Client: The target is a DUF6673 domain-containing protein from Clostridia.
Target sequence: MLIMGHEVQDLDFLDADVLEKVEAAGEKVVNECKKAGKAKKESEGVRIQCKAIAEFIDELFGKGTAEKLIKNGSNLFTCINVYGEVVSEIEKNKAEQNKKFDSIFDKYSIARIKRE
Starting minibinder: MSKKEIEEFYDKAEEYFEELIEAIENGASEEEIIKLLEKLEKELSKFPEKFGIGAMVVILHSAMKRGQKIDKDELLEFIKSLLKELREIRKNQ

The predicted pose of the binder on its target:
């Protein structure tokens, strides 16, 4: 799939193991970013959140992917915007795969659908 | 979740986004903005499949709670972009 002009590995969203991995990674990044709210220094909080986002990306798409997508990996807004683009593309590709599957299923469910 | 519950979610989430945008535009304190972010975060957490937007609100809320300095115009523009994205998701369901 294409994210911010970079080709990254495709994910099979019809695979339960892939879905579990995406769900777990999503929960992990949120939880780590919540912990950053207790950081005593702003720089520490920013580093925790940026690291959590980078790990989310690399966990899903392979080591080195976050480095490609995030031009300034220590800037909070840069990391948040990249996270948003990654999640948006994941949801788009997931919806496209599910739509393609439903189309195939409807094709074989002749008894439920009147021919038009 | 029922179709009614989903529509109520979008209605509340958009209302809370609009309330936050108006507060920032009117010069609300950081403390007030933090409270509004928390309120929005709680509403967005009801639908994990929409957590892309919700997660970004969590990240902002957490940053502001620790005292991170965030440019007011940048924050406002970003919140507006999140609302626009939410509306696009709602429109396409």
């Amino acid at each position: 799939m294409l994210i911010m002009g970079h080709e990254v590995q495709d994910l099979d969203f019809l695979d339960a193991d892939v879905l579990e991995k995406v769900e777990a990674a999503g929960e992990k990044v949120v939880n780590e970013c919540k912990k950053a709210g207790k950081a005593k220094k702003e720089s520490e909080g920013v580093r925790i959140q940026c690291k959590a986002i980078a790990e989310f990306i690399d966990e899903l798409f392979g080591k080195g992917t976050a480095e490609k997508l995030i031009k300034n990996g220590s800037n909070l807004f840069t990391c948040i915007n990249v996270y948003g683009e990654v999640v948006s593309e994941i949801e788009k590709n997931k919806a496209e795969q599910n739509k393609k599957f439903d189309s195939i299923f409807d094709k074989y469910s002749i008894a439920r659908i009147k021919r038009e | 979740m029922s179709k009614k519950e989903i529509e109520e979610f979008y209605d509340k989430a958009e209302e809370y986004f609009e309330e936050l945008i108006e507060a920032i535009e009117n010069g609300a304190s950081e403390e007030e903005i933090i409270k509004l972010l928390e309120k929005l975060e709680k509403e967005l957490s009801k639908f994990p499949e929409k957590f892309g937007i919700g997660a970004m609100v969590v990240i902002l809320h957490s940053a502001m709670k620790r005292g991170q300095k965030i440019d007011k115009d940048e924050l406002l523009e970003f919140i507006k972009s999140l609302l626009k994205e939410l509306r696009e998701i709602r429109k396409n369901q």

Consultant: All structures and binding outcomes here are computed predictions, and none is an experimental measurement.

Client: What does E85Q, in the binder's fourth helix, do?

Consultant: Predicted affinity is essentially unchanged. Glutamine removes a charge but only trades a glancing contact with the target's Ser88 for one with Gly84. Elsewhere, binder Glu49 gains a salt bridge to target Lys94 but nears the like-charged Glu91, so the effects may cancel. The starting design remains the parent.

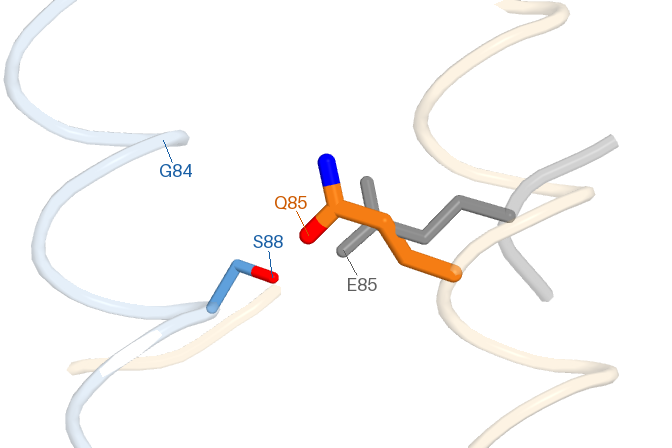
E85Q beside target Gly84 and Ser88, with the old side chain gray, the new one orange and target residues blue. Only one of the repeated predictions is pictured each time, with dashes for its possible hydrogen bonds; the text follows the consensus of the predictions, so the two can differ.

Client: What about G52Y/S62T/Q68H?

Consultant: This mutant is inferior by the score. In the third helix, Tyr52 lies against the target's Val87, Ser88 and Glu91, while Thr62 loses serine's hydrogen bonds to the target backbone at Cys33 and Gly37. His68, in the following loop, keeps the hydrogen bond to target Glu42 and adds Val46 and Leu76. Threonine's branch may fit poorly so near the target backbone, but the three effects cannot be separated.

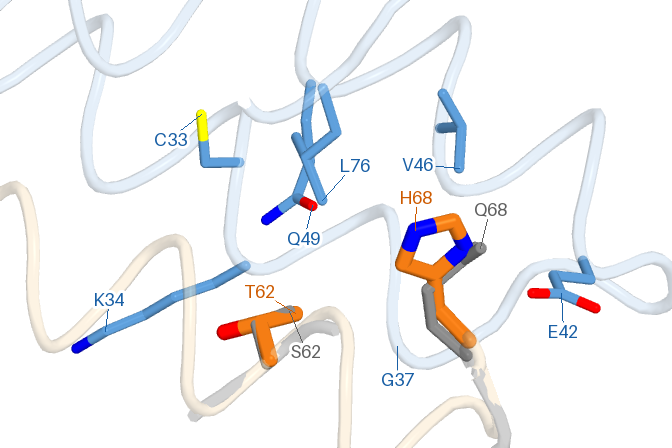
S62T and Q68H with target Cys33, Gly37, Glu42, Val46 and Leu76.

Client: How does L36A/F51Y/R66S fare?

Consultant: It is predicted to be harmless, with no gain, so the parent stays. Binder position 36 is away from the interface. Tyr51 settles among the target's Val22, Phe56, Val87 and Ile90 and hydrogen bonds to Glu91, whereas phenylalanine only grazed Tyr83. Ser66 gives up arginine's hydrogen bond to target Gln49 and its close fit against Gly37 and Gly45. A gain at one end of the third helix may offset a loss at the other.

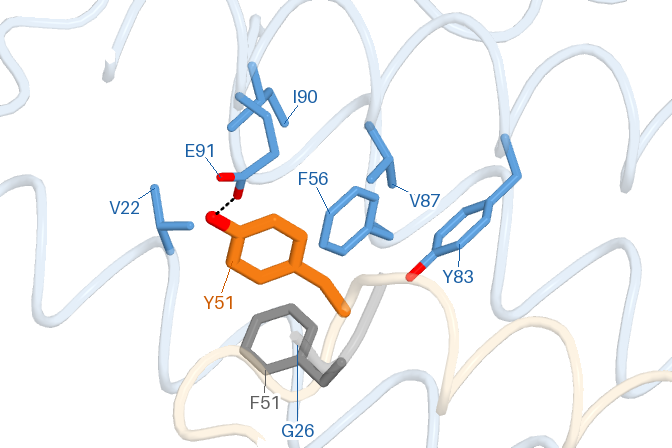
F51Y near target Val22, Phe56, Val87, Ile90 and Glu91, with the old binder overlaid on the new pose.

Client: And R66S/F78M/E85Y?

Consultant: Predicted affinity decreases sharply. Ser66 again loses arginine's contacts, and binder Ile59 loses its backbone hydrogen bond to target Gln49. Met78 keeps phenylalanine's partners, the target's Phe77 and Ile80, and Tyr85 rests on Ser88. Since R66S also appears in a neutral mutant, it cannot simply take the blame, though here nothing may compensate for it.

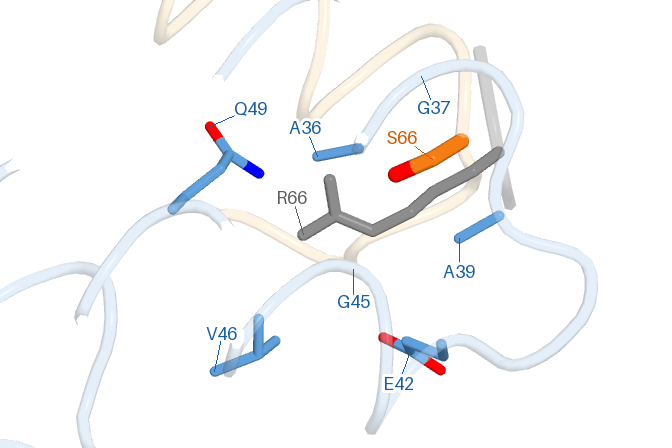
R66S facing target Ala36, Gly37, Gly45 and Gln49.

Client: What happens with F51R/I59F/S62A?

Consultant: Predicted affinity increases, and this becomes the parent. Phe59, midway along the third helix, keeps isoleucine's contacts with the target's Cys33, Ile80 and Gln49, and also reaches Val29, Val30, Ile53 and Tyr83. Ala62 gives up serine's hydrogen bonds, and Arg51 only skims the surface around target Glu91. A larger ring filling a hydrophobic pocket is the likeliest explanation, although the mutations arrive together.

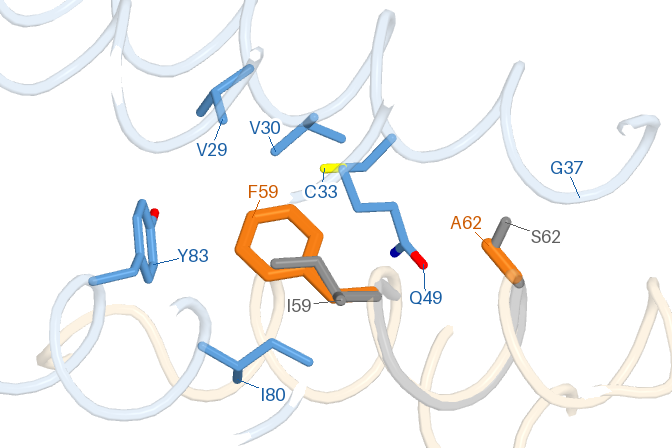
I59F and S62A with target Val29, Val30, Cys33, Gly37, Ile80 and Tyr83.

Client: What is the prediction for E41H/A62H/K69R?

Consultant: It is computed to be strongly unfavorable, and the complex cannot be placed reliably. In the parent, binder Glu41 grazes target Lys34, Lys69 bonds to target Glu42 through a backbone hydrogen bond, and Ala62 sits just off the target's Cys33, Gly37 and Gln49. Histidine may be too bulky for that last gap, but there are no trustworthy new contacts to confirm it.

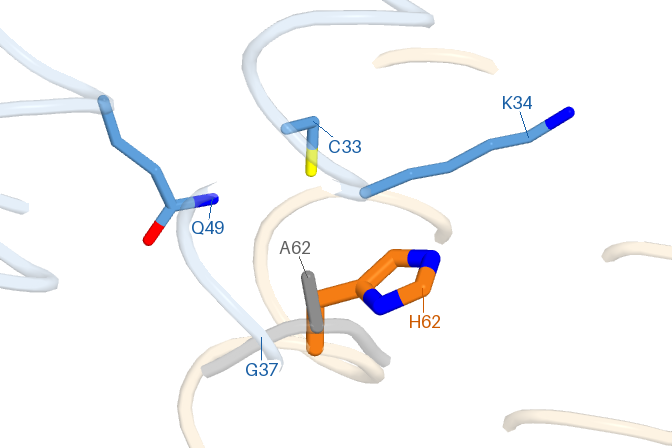
A62H beside target Cys33, Lys34, Gly37 and Gln49.

Client: What does L60E do by itself?

Consultant: It is predicted to be very harmful, leaving no dependable binding arrangement. Leu60 only brushes the target's Phe77 in the parent, so the lost contact hardly explains this. Possibly a charge is costly beside that aromatic surface, or the leucine supports the binder's own fold.

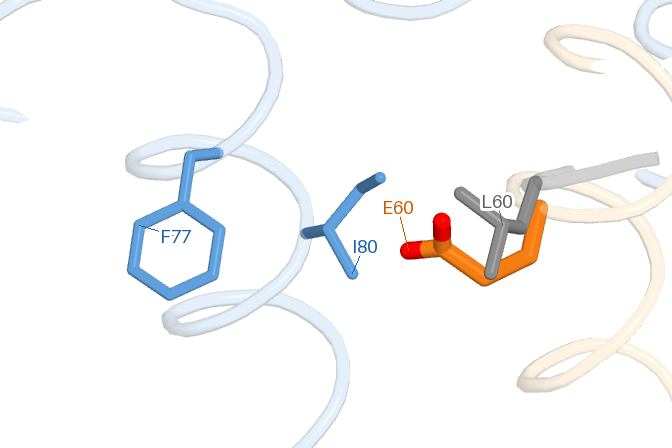
L60E near target Phe77 and Ile80.

Client: How about E49A/F59I/F78L?

Consultant: The mutant is far inferior by the score. Going back to Ile59 forfeits the target's Val29, Val30 and Ile53. Leu78 only grazes target Ile80 and Asn81, where phenylalanine pressed against Phe77 and Ile80. Binder position 49 has little contact either way. Shrinking both aromatic side chains probably leaves the hydrophobic interface underfilled, though their shares are unknown.

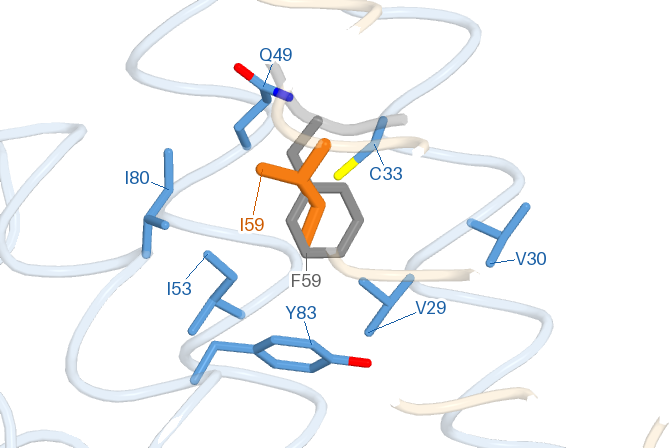
F59I among target Val29, Val30, Cys33, Ile53, Ile80 and Tyr83.

Client: And E41T/R51K/E74P?

Consultant: There is a large decrease in predicted affinity. Thr41 loses a faint contact with target Lys34, and Lys51 stays loosely near target Glu91, much like arginine. Pro74 loses the contact that glutamate made with target Phe77. Proline could also distort the binder's fourth helix, which makes it the leading suspect, but only by inference.

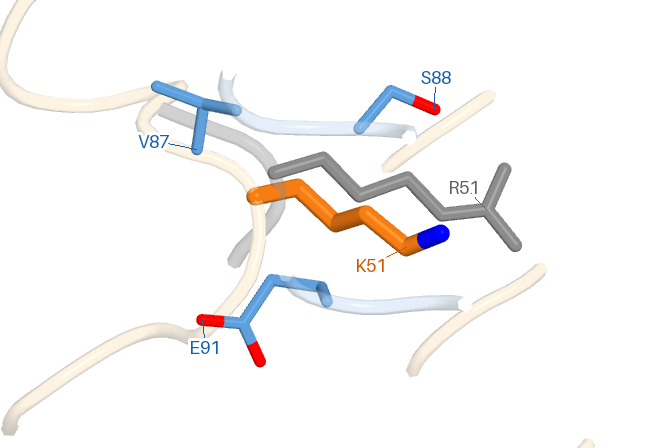
R51K near target Val87, Ser88 and Glu91.

Client: What comes of F59L alone?

Consultant: It is computed to be highly unfavorable, with no reliable placement on the target. Leucine is hydrophobic too, but probably cannot span the pocket from the target's Val29 to Tyr83 as the ring does. Isoleucine gives a bound complex in earlier designs, so shape seems to matter as well as size.

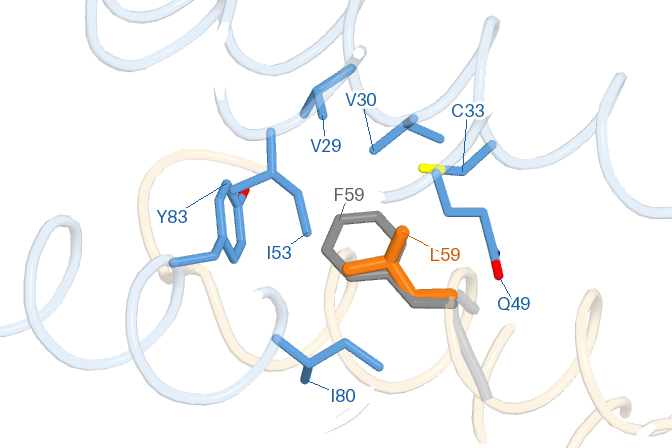
F59L with target Val29, Cys33, Ile53, Ile80 and Tyr83.

Client: What about G52Y on its own?

Consultant: It is level with the parent by the score and is not kept. Tyrosine lies against the target's Tyr83, Val87 and Ser88, where glycine makes only faint contact. There is evidently room for a ring, but the extra contact brings no predicted benefit.

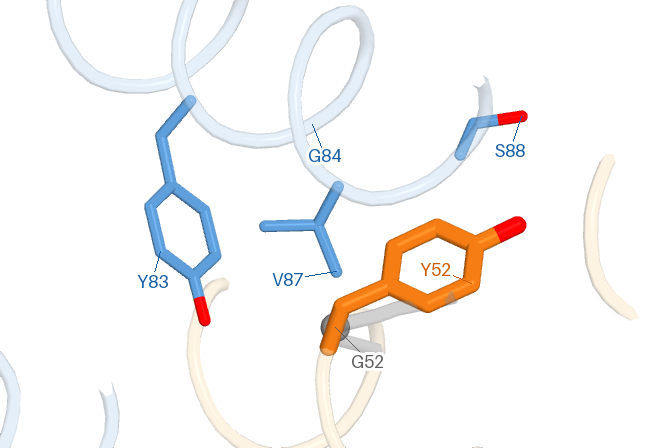
G52Y beside target Tyr83, Gly84, Val87 and Ser88.

Client: How does E85Q do on the current parent?

Consultant: It is predicted to be helpful, and the mutant becomes the parent. The binder's Glu85 had no lasting contact. Gln85 rests against target Gly84 and hydrogen bonds to the backbone of Asn81 and to the target's own Glu85. An amide can donate hydrogen bonds where a carboxylate would be repelled. The pose also shifts: binder Lys50 forms a salt bridge with target Glu91, and Gly52 gains a backbone hydrogen bond to target Tyr83, although Phe59 lets go of Val30. The same mutation is neutral in the starting design, so its value appears to depend on the surrounding interface.

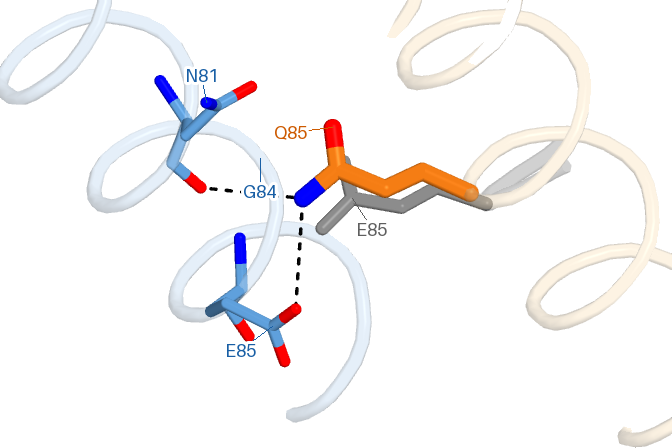
E85Q with target Asn81, Gly84 and Glu85, the old binder superimposed on the new pose.

Client: What does R51D do?

Consultant: Predicted affinity decreases. Arg51 has no persistent target contact in this parent, and aspartate only comes near the target's Val87 and Glu91. However, the binder's neighboring Lys50, Gly52 and Ile53 lose their contacts with Glu91 and Tyr83. A negative charge beside Glu91 may push this segment away.

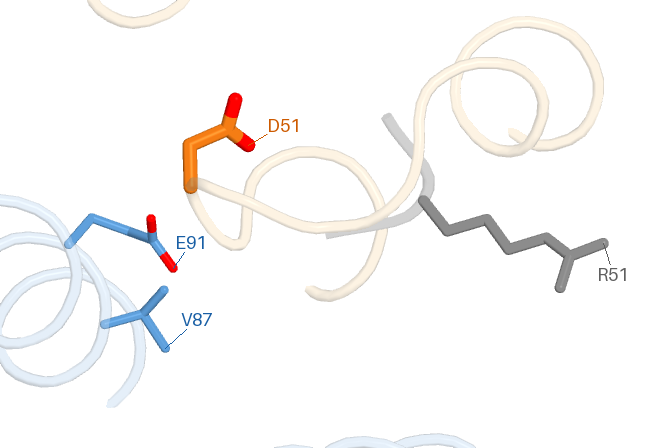
R51D near target Val87 and Glu91, with the old binder overlaid on the new pose.

Client: And I34M/R66F/Q68M?

Consultant: Together they are predicted to be severely harmful. Binder position 34 stays out of contact. Phe66 covers the target surface around Gly37 and Gly45 but cannot make arginine's hydrogen bonds to Gln49 and the Ala36 backbone. Met68 leaves target Glu42 for Leu76, losing another hydrogen bond. Hydrophobic contact seems a poor substitute for these polar links.

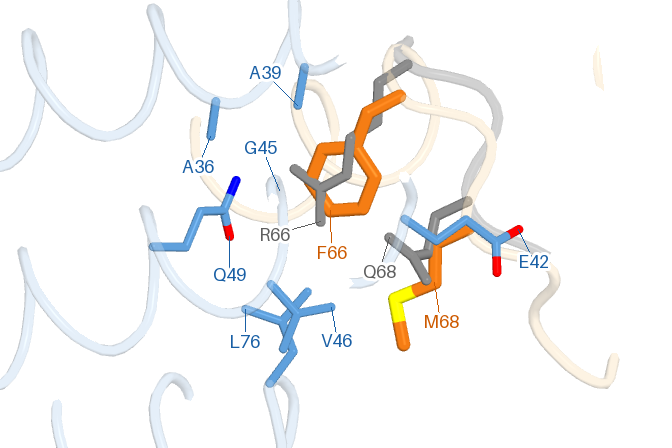
R66F and Q68M with target Ala36, Glu42, Gly45, Gln49 and Leu76.

Client: What is the effect of S81R?

Consultant: It is computed to be neutral, so the parent stands. From the binder's fourth helix, arginine leans on the target's Asn81, which serine only brushes. It adds no hydrogen bond or salt bridge, which may be why the length makes no difference.

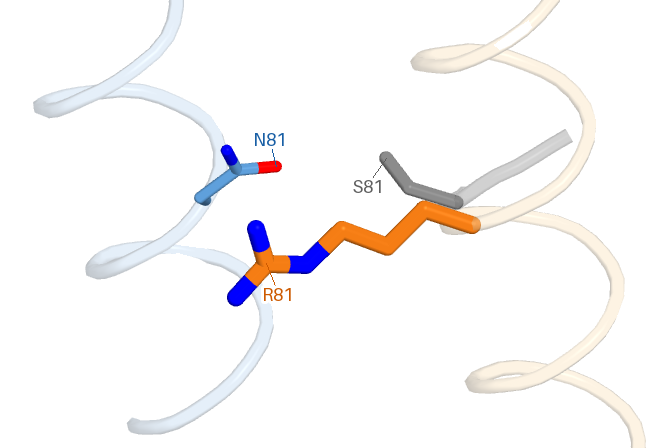
S81R beside target Asn81.

Client: How does G54L/R66W/S81R fare?

Consultant: Predicted affinity falls steeply, and no credible complex emerges. S81R is tolerated alone, which points toward the other mutations. Tryptophan is unlikely to reproduce Arg66's hydrogen bonds to the target's Ala36 and Gln49. Gly54 makes no lasting target contact, but leucine there might crowd the binder's own structure.

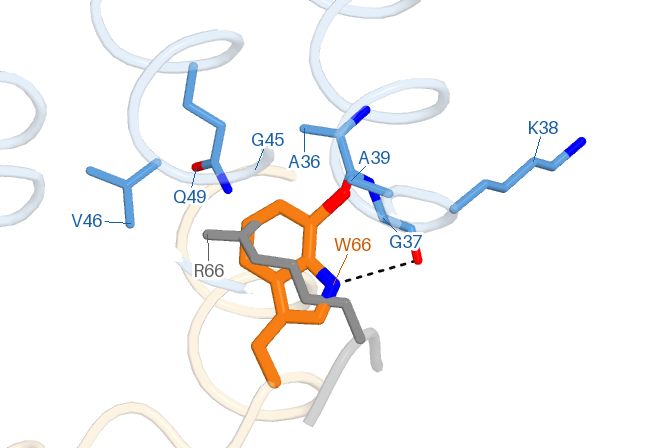
R66W near target Ala36, Gly37, Gly45 and Gln49.

Client: Which design is best overall?

Consultant: The one carrying F51R/I59F/S62A/E85Q. It is far superior to the start by the score, and its interface is predicted with confidence.
Final sequence: MSKKEIEEFYDKAEEYFEELIEAIENGASEEEIIKLLEKLEKELSKFPEKRGIGAMVVFLHAAMKRGQKIDKDELLEFIKSLLKQLREIRKNQ

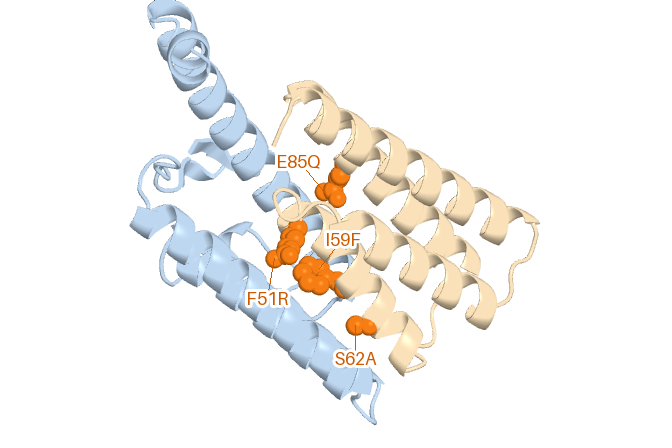
The final complex, with the target pale blue, the binder pale orange and side chains that differ from the start as orange spheres.

Client: So what does this target want from a binder?

Consultant: The predictions favor a hydrophobic center with polar contacts on either side. The binder's third helix supplies Phe59 to the pocket formed by the target's Val29, Cys33, Ile53, Ile80 and Tyr83, with Ala55 and Met56 also against Tyr83. Binder Ile70, Glu74 and Phe78 cover target Phe77. Phenylalanine is preferred at 59 and probably at 78.

On one side, the predictions favor keeping the binder's Arg66 and Gln68 to hydrogen bond with the target's Ala36, Gln49 and Glu42, and a small residue at 62, though that evidence comes from combined mutations. On the other, they favor a neutral amide at binder position 85 and Lys50 paired with target Glu91.

They disfavor leucine at binder position 59 and negative charge at 51 or 60. Less directly, they argue against proline at 74 and aromatic replacements for Arg66. Extra bulk at 52 or 81 is tolerated but brings no predicted gain.